The target is a hemerythrin-like domain-containing protein from Sphingomonas.

Target sequence: MTPSTCLTRLDEHQATILGILQRGERLLKAPERDAPALARARWELARALLAYQGFKHRELFDPVAASGCPRRAPVARRLKGECEAVGESFRAYVAKWSAVSVLDCWAEYQPAALRLIAQVRDHLARERRETAALLTA

Starting nanobody, numbered sequentially along the chain: QVQLVESGGGLVQAGGTLKLSCAASGSTGDFFMMAWYRQAPGKQRELVASIIAGVWILYADSVKGRFTISKDNAENTLYLRMNSLKPEDTAVYYCKAIVEDDDDFDDYWGQGTQVTVSS

The two are predicted to dock like this:
């Protein structure tokens, strides 16, 4: 895969994820507490993050790490580790909030959901920058 | 319409092994998530292990290395193999599934199966 094609596909994955996060944020800030819509957004986010992780590992991090390049391989391994850590944190979040009615725990749920959204956004922005640098180095 | 039936619980001595089963019926094999949760007396229900999309597995820290989650797609059955059981593993264990249907996700819970680990 060429660097240009890889970045285009990365941007498509991130756009899908960012759209889901934006919808989730709107639902969390709305006066009506639409628990079914929030649950749907949570599972859509799970699917999108899993697809994005699979793409990054298969098409970017694993090939670069295996290249043996002394400059690029360690960066790819670090980025893969950060990706796995975000994935694990997200799965713990989903496991917690899919086991209860969020309406019964709203005071705890809403700030936790907004923090998750901010964390994923920050991760995506950082990863996009470092991936672009990795592919042009 | 989806039914989850747990089995395999019981009384076992510390250090023992149990294998829980969760048989799913009423839907064919499109579970987006399946998981085991447990609830000890006086505590909130907590995750034990989960599988998302058949591949994305998570274990609670307290069970890592001792428990193994797996799914048999042909039998539509979720398993939890529990080794090196401790008294703090005593709880009712619940199976959960998330089924995707027409862009919606439906939650299903089993009735639970009791696991008691004696010291």
């Amino acid at each position: 895969m060429t660097p240009s094609t890889c970045l285009t596909r990365l941007d498509e994955h991130q756009a899908t994820i960012l759209g889901i996060l934006q919808r989730g944020e709107r639902l969390l800030k709305a006066p009506e507490r639409d628990a079914p819509a929030l649950a749907r957004a949570r599972w859509e986010l799970a699917r999108a993050l899993l697809a994005y992780q699979g793409f990054k590992h298969r098409e970017l991090f694993d090939p670069v790490a295996a290249s043996g390049c002394p400059r690029r391989a360690p960066v790819a391994r670090r980025l893969k580790g950060e990706c796995e850590a975000v994935g694990e944190s997200f799965r713990a979040y989903v496991a917690k909030w899919s086991a209860v009615s969020v309406l019964d725990c709203w005071a705890e749920y809403q700030p936790a959901a907004l923090r998750l959204i901010a964390q994923v956004r920050d991760h995506l922005a950082r990863e996009r920058r470092e991936t672009a640098a990795l592919l042009t180095a | 319409q989806v039914q989850l039936v747990e089995s395999g619980g019981g009384l076992v001595q510390a250090g023992g092994t149990l294998k829980l089963s969760c048989a799913a019926s009423g839907s064919t094999g499109d579970f987006f998530m399946m998981a085991w949760y447990r609830q000890a007396p006086g505590k909130q229900r907590e995750l034990v292990a989960s599988i998302i999309a058949g591949v994305w597995i998570l274990y609670a820290d307290s069970v890592k290395g001792r428990f193994t989650i797996s799914k048999d797609n042909a039998e539509n059955t979720l398993y939890l193999r529990m080794n090196s059981l401790k008294p703090e593993d005593t709880a009712v264990y619940y199976c959960k599934a998330i089924v995707e249907d027409d862009d919606d996700f439906d939650d299903y819970w089993g009735q639970g199966t009791q696991v008691t680990v004696s010291s």

All structures and binding effects described here come from computation rather than measurement.

## Round 1: both CDR loops 1 and 2, with CDR3

Met33→Phe/Ile52→Leu/Ile98→Ala is expected to give a stronger binder and becomes the working design. Binder positions 33 and 98 still rest against target Trp43, now with an aromatic ring and a small methyl group. Leu52 settles onto target Leu50 and Arg91, which isoleucine only grazed. Binder Asp103 gains a salt bridge to target Arg47, although binder Tyr37 loses a hydrogen bond to target Ser98. Better nonpolar fit may help, but no single mutation can take the credit.

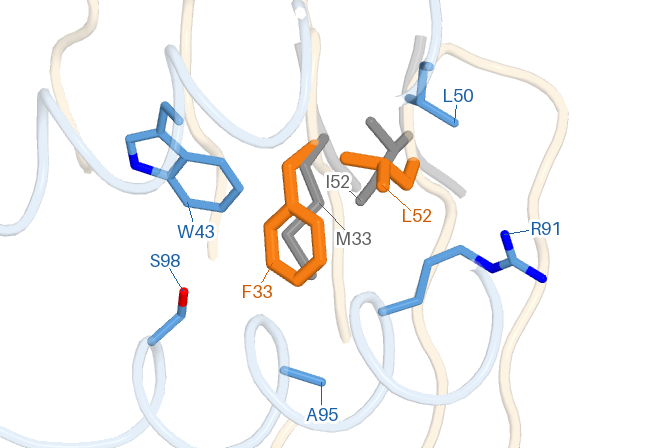
Ile52→Leu and Met33→Phe near target Trp43, Leu50 and Arg91, with old side chains gray, new ones orange and target residues blue. The close-ups each come from a single predicted structure, whose polar contacts are dashed; the discussion ignores those that don't recur across predictions.

## Round 2: three phenylalanines

With Phe32→Tyr/Phe33→Ile/Phe105→Trp, the nanobody is expected to be a much weaker binder. No reliable complex emerges. All three original rings lie against target Trp43, so reshaping them together plausibly disrupts the packing around its indole.

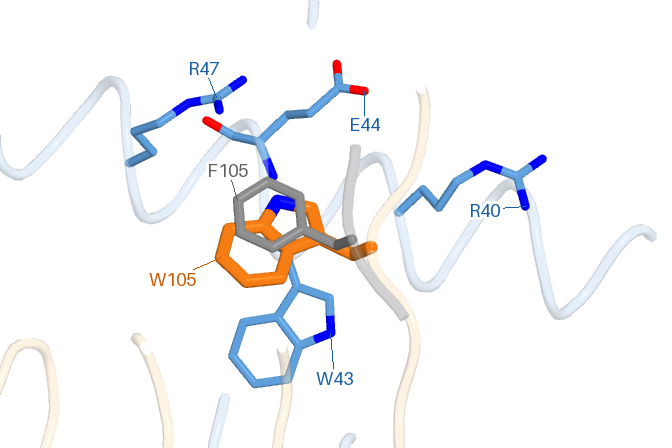
Phe105→Trp, overlaid on the earlier pose, near target Trp43, Glu44 and Arg47.

## Round 3: two lysines and an isoleucine

Phe32→Ile/Leu52→Lys/Asp104→Lys is expected to bind far more weakly, and its placement is uncertain. Lys52 brings positive charge where leucine met target Leu50 and Arg91, while Lys104 reverses a charge near target Arg40. Repulsion is a reasonable suspect, as is losing the broad contact of the binder's Phe32 ring.

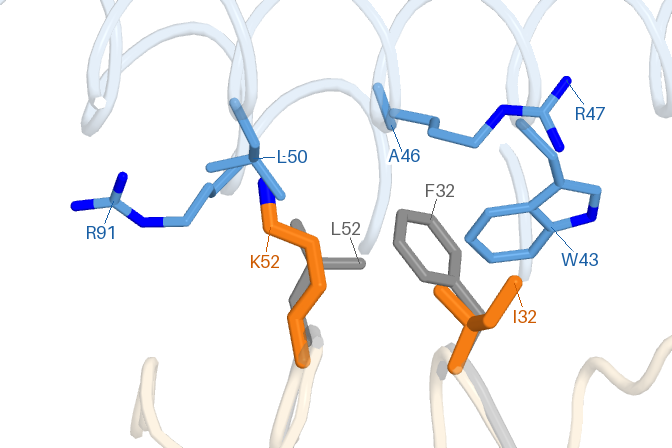
Leu52→Lys and Phe32→Ile, overlaid on the earlier pose, near target Trp43, Leu50 and Arg91.

## Round 4: small polar side chains

Leu58→Thr/Asp103→Asn is expected to be a weaker binder. In CDR2, leucine's contact with target Ala92 gives way to threonine brushing Arg91. In CDR3, asparagine keeps aspartate's shape but lacks its charge, and the salt bridge to target Arg47 disappears. Either loss could matter.

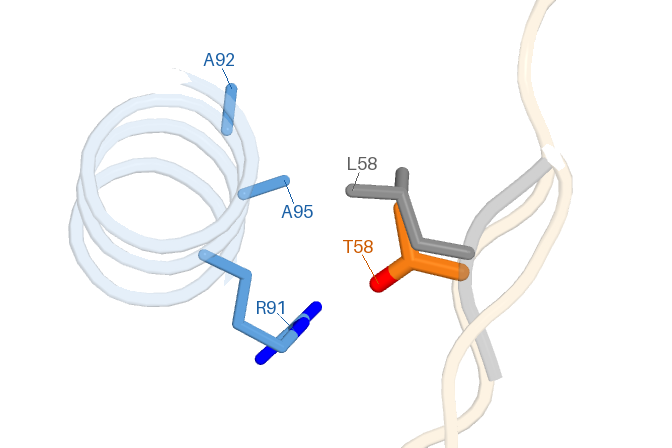
Leu58→Thr beside target Arg91, Ala92 and Ala95.

## Round 5: close chemical relatives

For Leu58→Ile/Ala98→Ser/Asp103→Glu, the expectation is a much weaker binder. These look mild, yet no dependable binding geometry remains. On the nanobody, they move a branch point beside target Ala92, add a hydroxyl beside Trp43 and lengthen the acid paired with Arg47. Keeping charge or hydrophobicity does not guarantee fit.

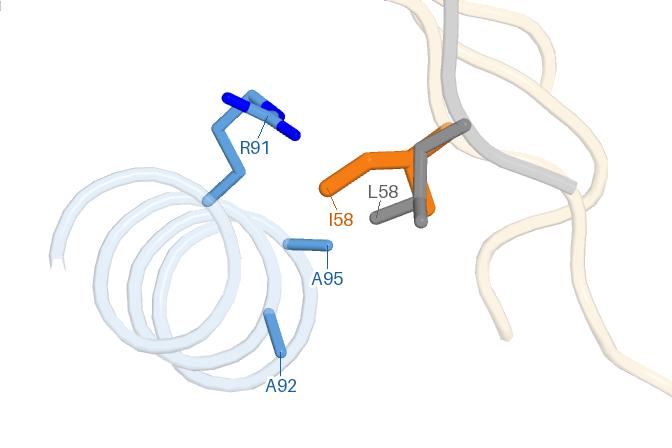
Leu58→Ile beside target Arg91, Ala92 and Ala95.

## Round 6: moving an aromatic ring within CDR3

Asp103→Tyr/Phe105→Thr is expected to weaken binding sharply, leaving the docking unresolved. Tyrosine cannot form aspartate's salt bridge with target Arg47, and threonine is probably too small to cover target Trp43, Glu44 and Arg47 as phenylalanine did.

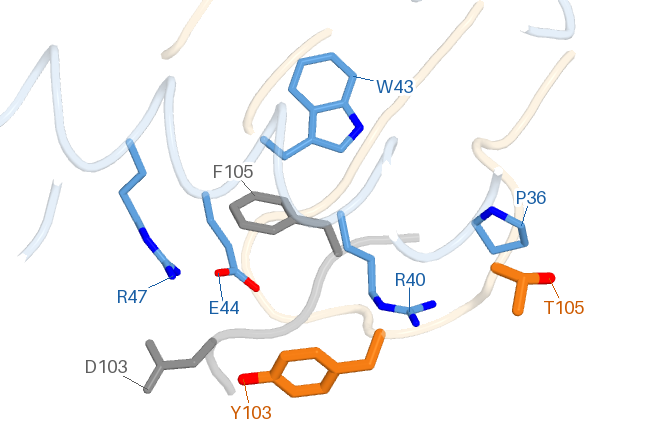
Phe105→Thr and Asp103→Tyr, overlaid on the earlier pose, near target Trp43, Glu44 and Arg47.

## Round 7: two CDR3 aspartates

Asp104→Asn/Asp107→Val makes what is expected to be a far weaker binder, with no trustworthy pose. Binder Asp104 only skims target Arg40, but Asp107 both packs against target Trp43 and hydrogen-bonds to it. Valine's side chain cannot accept that bond, making it the likelier culprit.

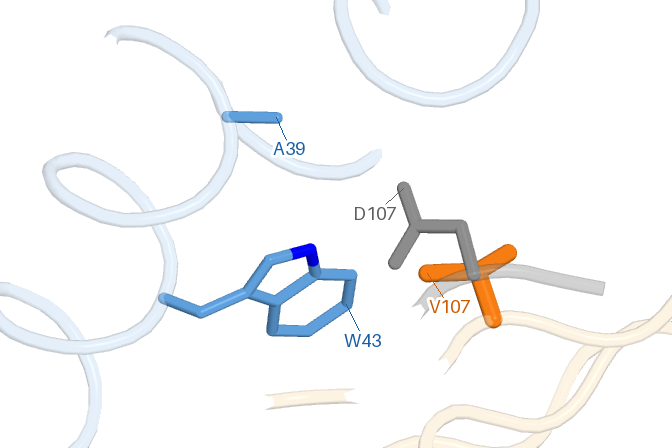
Asp107→Val near target Ala39 and Trp43.

## Round 8: two rings and a lysine

After Phe33→Leu/Lys96→Asn/Phe105→Leu, much weaker binding is expected. The prediction settles on no arrangement. The leucines retain hydrophobicity but lack flat faces to lay against target Trp43, and asparagine may be too short to reproduce lysine's hydrogen bond to the target's Ser98 backbone.

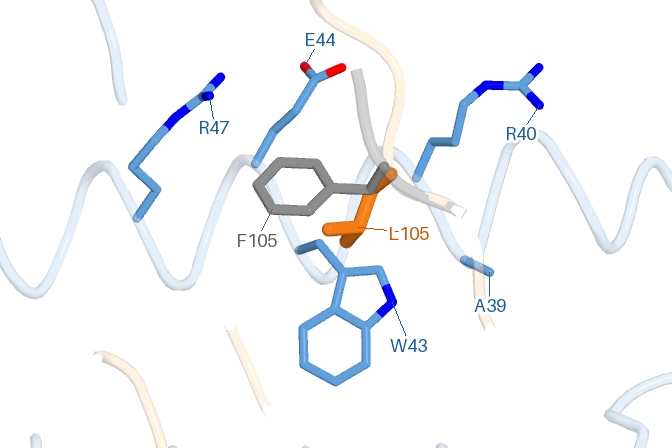
Phe105→Leu, overlaid on the earlier pose, near target Trp43, Glu44 and Arg47.

## Round 9: serine in CDR1, phenylalanine in CDR3

Phe33→Ser/Asp103→Phe is expected to be a substantially weaker binder. Ser33 still touches target Trp43, though with much less surface to offer. Phe103 gives up the salt bridge to target Arg47 and finds no lasting partner. Binder Phe32 and Leu52 also leave target Leu50, suggesting wider loosening.

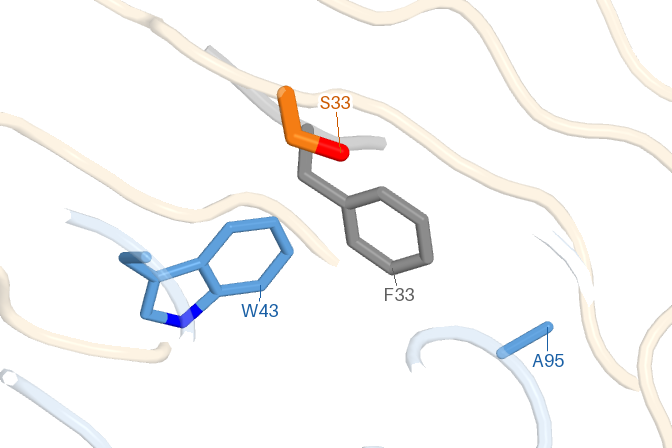
Phe33→Ser near target Trp43 and Ala95.

## Round 10: two acids and a tryptophan

Phe32→Trp/Leu52→Asp/Phe105→Glu is expected to bind much less well, and cannot be placed with confidence. The new acids might seem suited to target Arg91 and Arg47, but they replace side chains that also cover Leu50 and Trp43. Burying charge there is probably costly, and the larger ring at binder position 32 may add crowding.

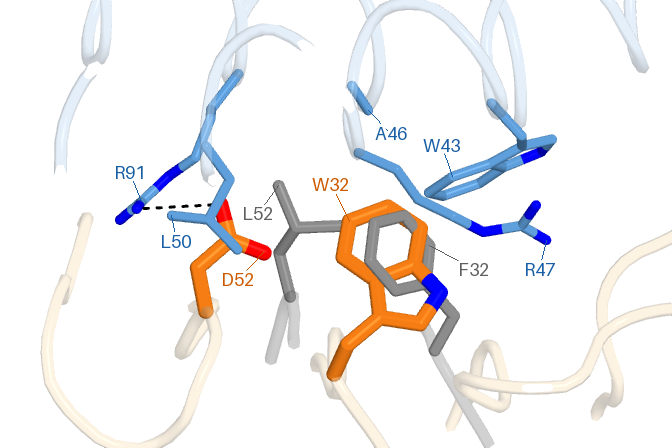
Phe32→Trp and Leu52→Asp near target Trp43, Arg47, Leu50 and Arg91.

## Round 11: redistributing bulk

From Leu52→Tyr/Ala98→Asp/Phe105→Gly comes a design expected to be a far weaker binder. With no credible complex, only the old contacts offer clues. Glycine strips a ring from target Trp43, aspartate puts charge beside that same residue, and tyrosine may overfill the space near target Leu50.

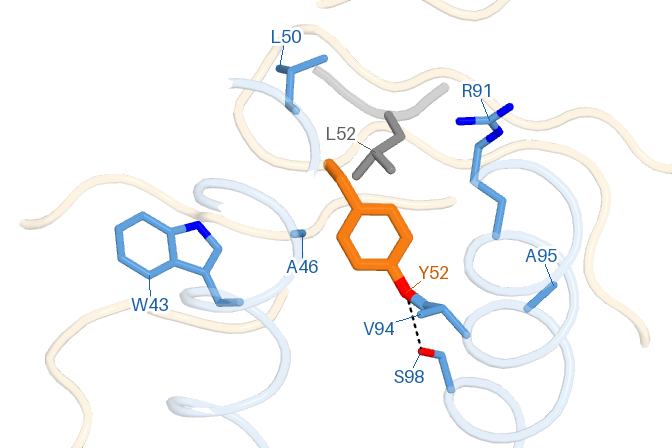
Leu52→Tyr among target Trp43, Leu50, Arg91 and Val94.

## Round 12: glycine and arginine in CDR3

Ala98→Gly/Asp103→Arg greatly lowers the expected binding strength, and the pose becomes uncertain. Glycine removes the methyl group touching target Trp43. Arginine turns the attraction to target Arg47 into a likely repulsion.

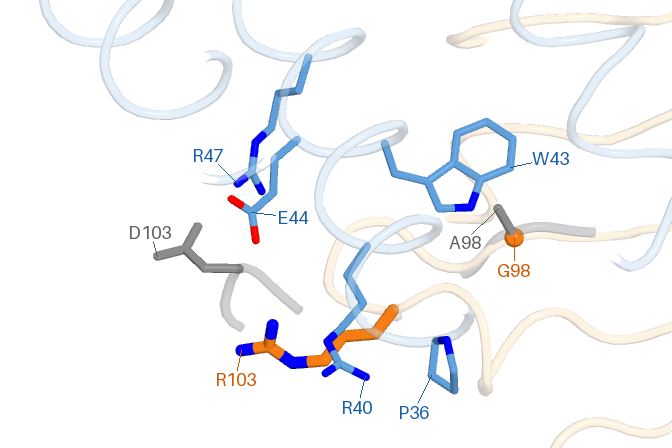
Asp103→Arg and Ala98→Gly, overlaid on the earlier pose, near target Arg40, Trp43 and Arg47.

## Round 13: one carbon fewer, one hydroxyl more

Leu52→Val/Phe105→Tyr is expected to be a much weaker binder, with no convincing docking. Valine may fall short of target Leu50 and Arg91, while tyrosine's hydroxyl may fit poorly near Glu44 and Arg47. The old contacts do not fully explain so large an effect.

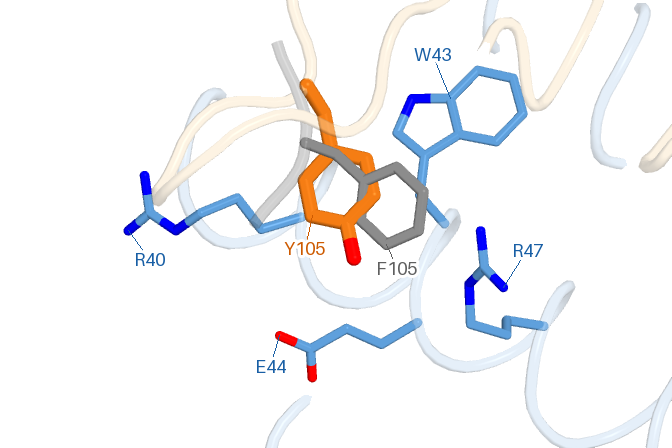
Phe105→Tyr beside target Trp43, Glu44 and Arg47.

## Round 14: positions 33 and 96

With Phe33→Tyr/Lys96→Leu, a weaker binder is expected. Tyr33 keeps contact with target Trp43 and reaches Val94, but Leu96 cannot replace lysine's hydrogen bond to the target's Ser98 backbone. Binder Leu52 also loses target Leu50 and Arg91. These losses apparently outweigh the gains, which include a hydrogen bond from binder Trp56 to target Gln53.

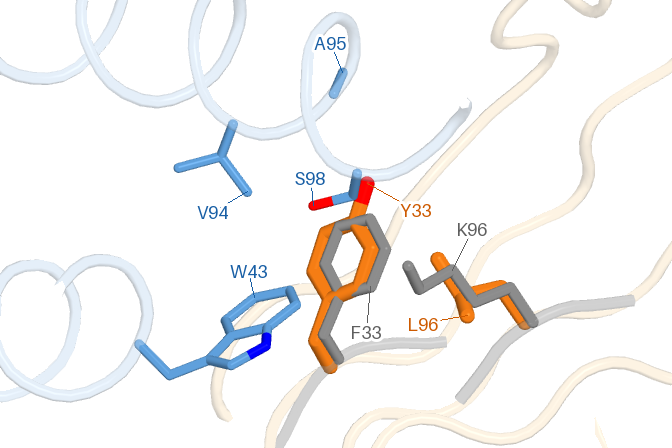
Phe33→Tyr and Lys96→Leu near target Trp43, Val94 and Ser98.

## Round 15: one mutation in each CDR

Phe32→Tyr/Leu52→Ile/Phe105→Met is expected to yield a far weaker binder, without a well-defined complex. The starting nanobody docked with Ile52, so suspicion falls more on the added hydroxyl at binder position 32, or on methionine replacing the ring against target Trp43.

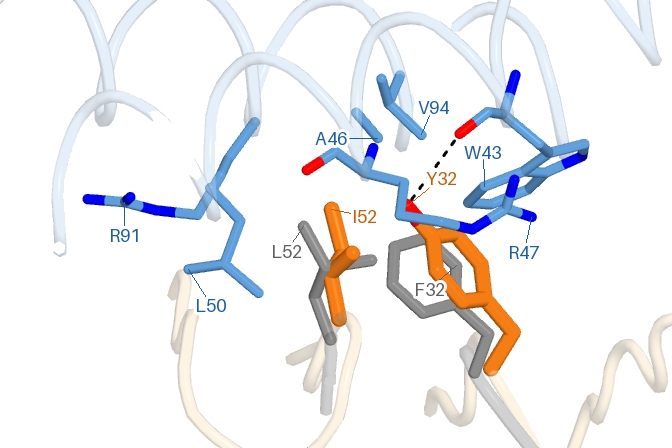
Phe32→Tyr and Leu52→Ile near target Trp43, Ala46, Arg47 and Leu50.

## Round 16: a shorter side chain and a longer one

Ala53→Gly/Asp107→Glu, applied to the round 1 design, is expected to be a stronger binder and is carried forward. Glu107 preserves the hydrogen bond and packing with target Trp43, and Gly53, like alanine, hardly meets target Leu50. The neighbors change more: binder Leu52 shifts from target Leu50 and Arg91 to Ala46, while binder Val55 and Trp56 regain target Leu50 and Leu49, respectively. Glycine may let CDR2 reseat, though glutamate's extra reach could also contribute.

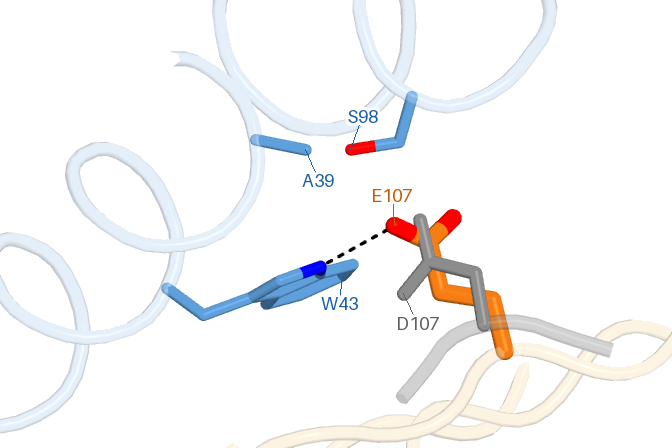
Asp107→Glu near target Ala39, Trp43 and Ser98.

## Round 17: positions 32, 52 and 100

Phe32→Leu/Leu52→Ile/Glu100→Asp leaves expected binding about the same, so the working design stands. Leu32 keeps target Trp43 and Arg47 but loses Ala46 and Leu50. Ile52 makes only glancing contacts, and Asp100 retains the salt bridge to target Arg47. New contacts may compensate: binder Phe33 reaches target Val94, and binder Glu107 pairs with target Arg42.

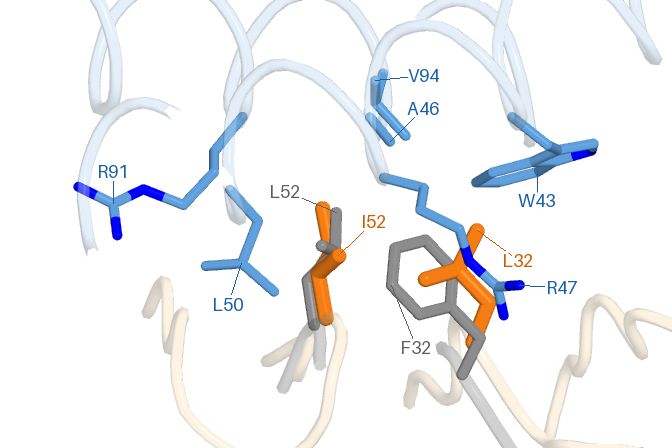
Phe32→Leu and Leu52→Ile near target Trp43, Ala46, Arg47 and Leu50.

## Round 18: two aliphatic side chains

Phe32→Leu/Ala98→Val is expected to make a stronger binder and becomes the working design. Leu32 now touches only target Trp43, against which binder Val98 offers more nonpolar surface than alanine. Binder Phe33 gains target Val94, Leu52 gains target Phe90, and Tyr37 recovers its hydrogen bond to target Ser98. Binder Trp56 loses its hydrogen bond to target Gln53, and Val55 leaves target Leu50. Repacking around Trp43 may explain the net gain, but neither mutation is tested alone.

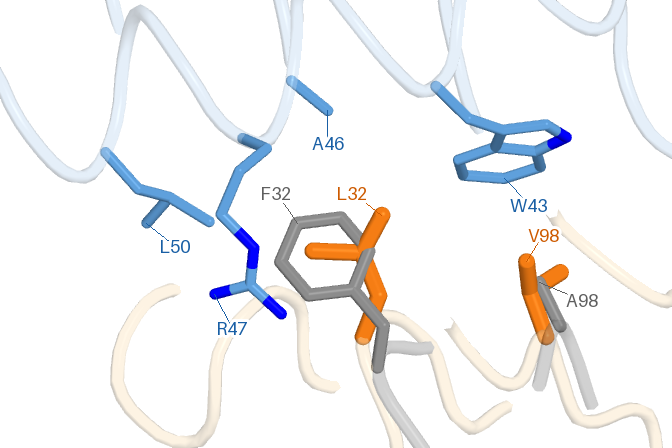
Phe32→Leu and Ala98→Val near target Trp43, Ala46, Arg47 and Leu50.

## What the predictions favor

The round 18 design is the best overall, and is expected to be a far stronger binder than the start. It carries Phe32→Leu/Met33→Phe/Ile52→Leu/Ala53→Gly/Ile98→Val/Asp107→Glu.

Final sequence: QVQLVESGGGLVQAGGTLKLSCAASGSTGDFLFMAWYRQAPGKQRELVASILGGVWILYADSVKGRFTISKDNAENTLYLRMNSLKPEDTAVYYCKAVVEDDDDFDEYWGQGTQVTVSS

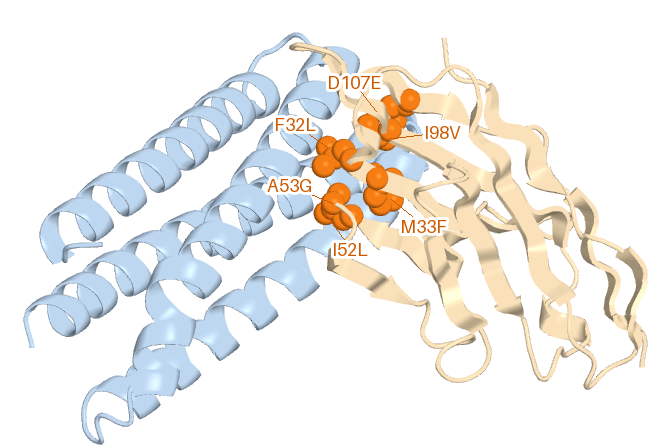
The final complex, with the target pale blue, the binder pale orange and side chains that differ from the start as orange spheres.

The predictions favor a nonpolar collar around target Trp43, made of binder Leu32, Phe33, Val98 and Phe105, with an acid at 107 supplying a hydrogen bond. Every variant replacing Phe105 fares much worse, although each carries other mutations too.

In CDR2, binder Leu52, Trp56 and Leu58 cover the target's helical surface around Ala46, Leu50, Phe90, Arg91 and Ala92, with glycine at binder position 53. Binder Tyr37 and Lys96 hydrogen-bond to target Ser98, while framework Leu47 and Trp109 cover target Ala95 and Ala99.

The target's arginines favor acidic partners. In the final model, binder Asp30 and Glu100 pair with target Arg47, and binder Asp104 with target Arg40, which Asp103 also contacts through a backbone hydrogen bond. As far as combined mutations can show, it is best to avoid replacing Asp103, placing positive charge near those arginines, putting charged residues at binder positions 52 or 98, or stripping nonpolar cover from target Trp43.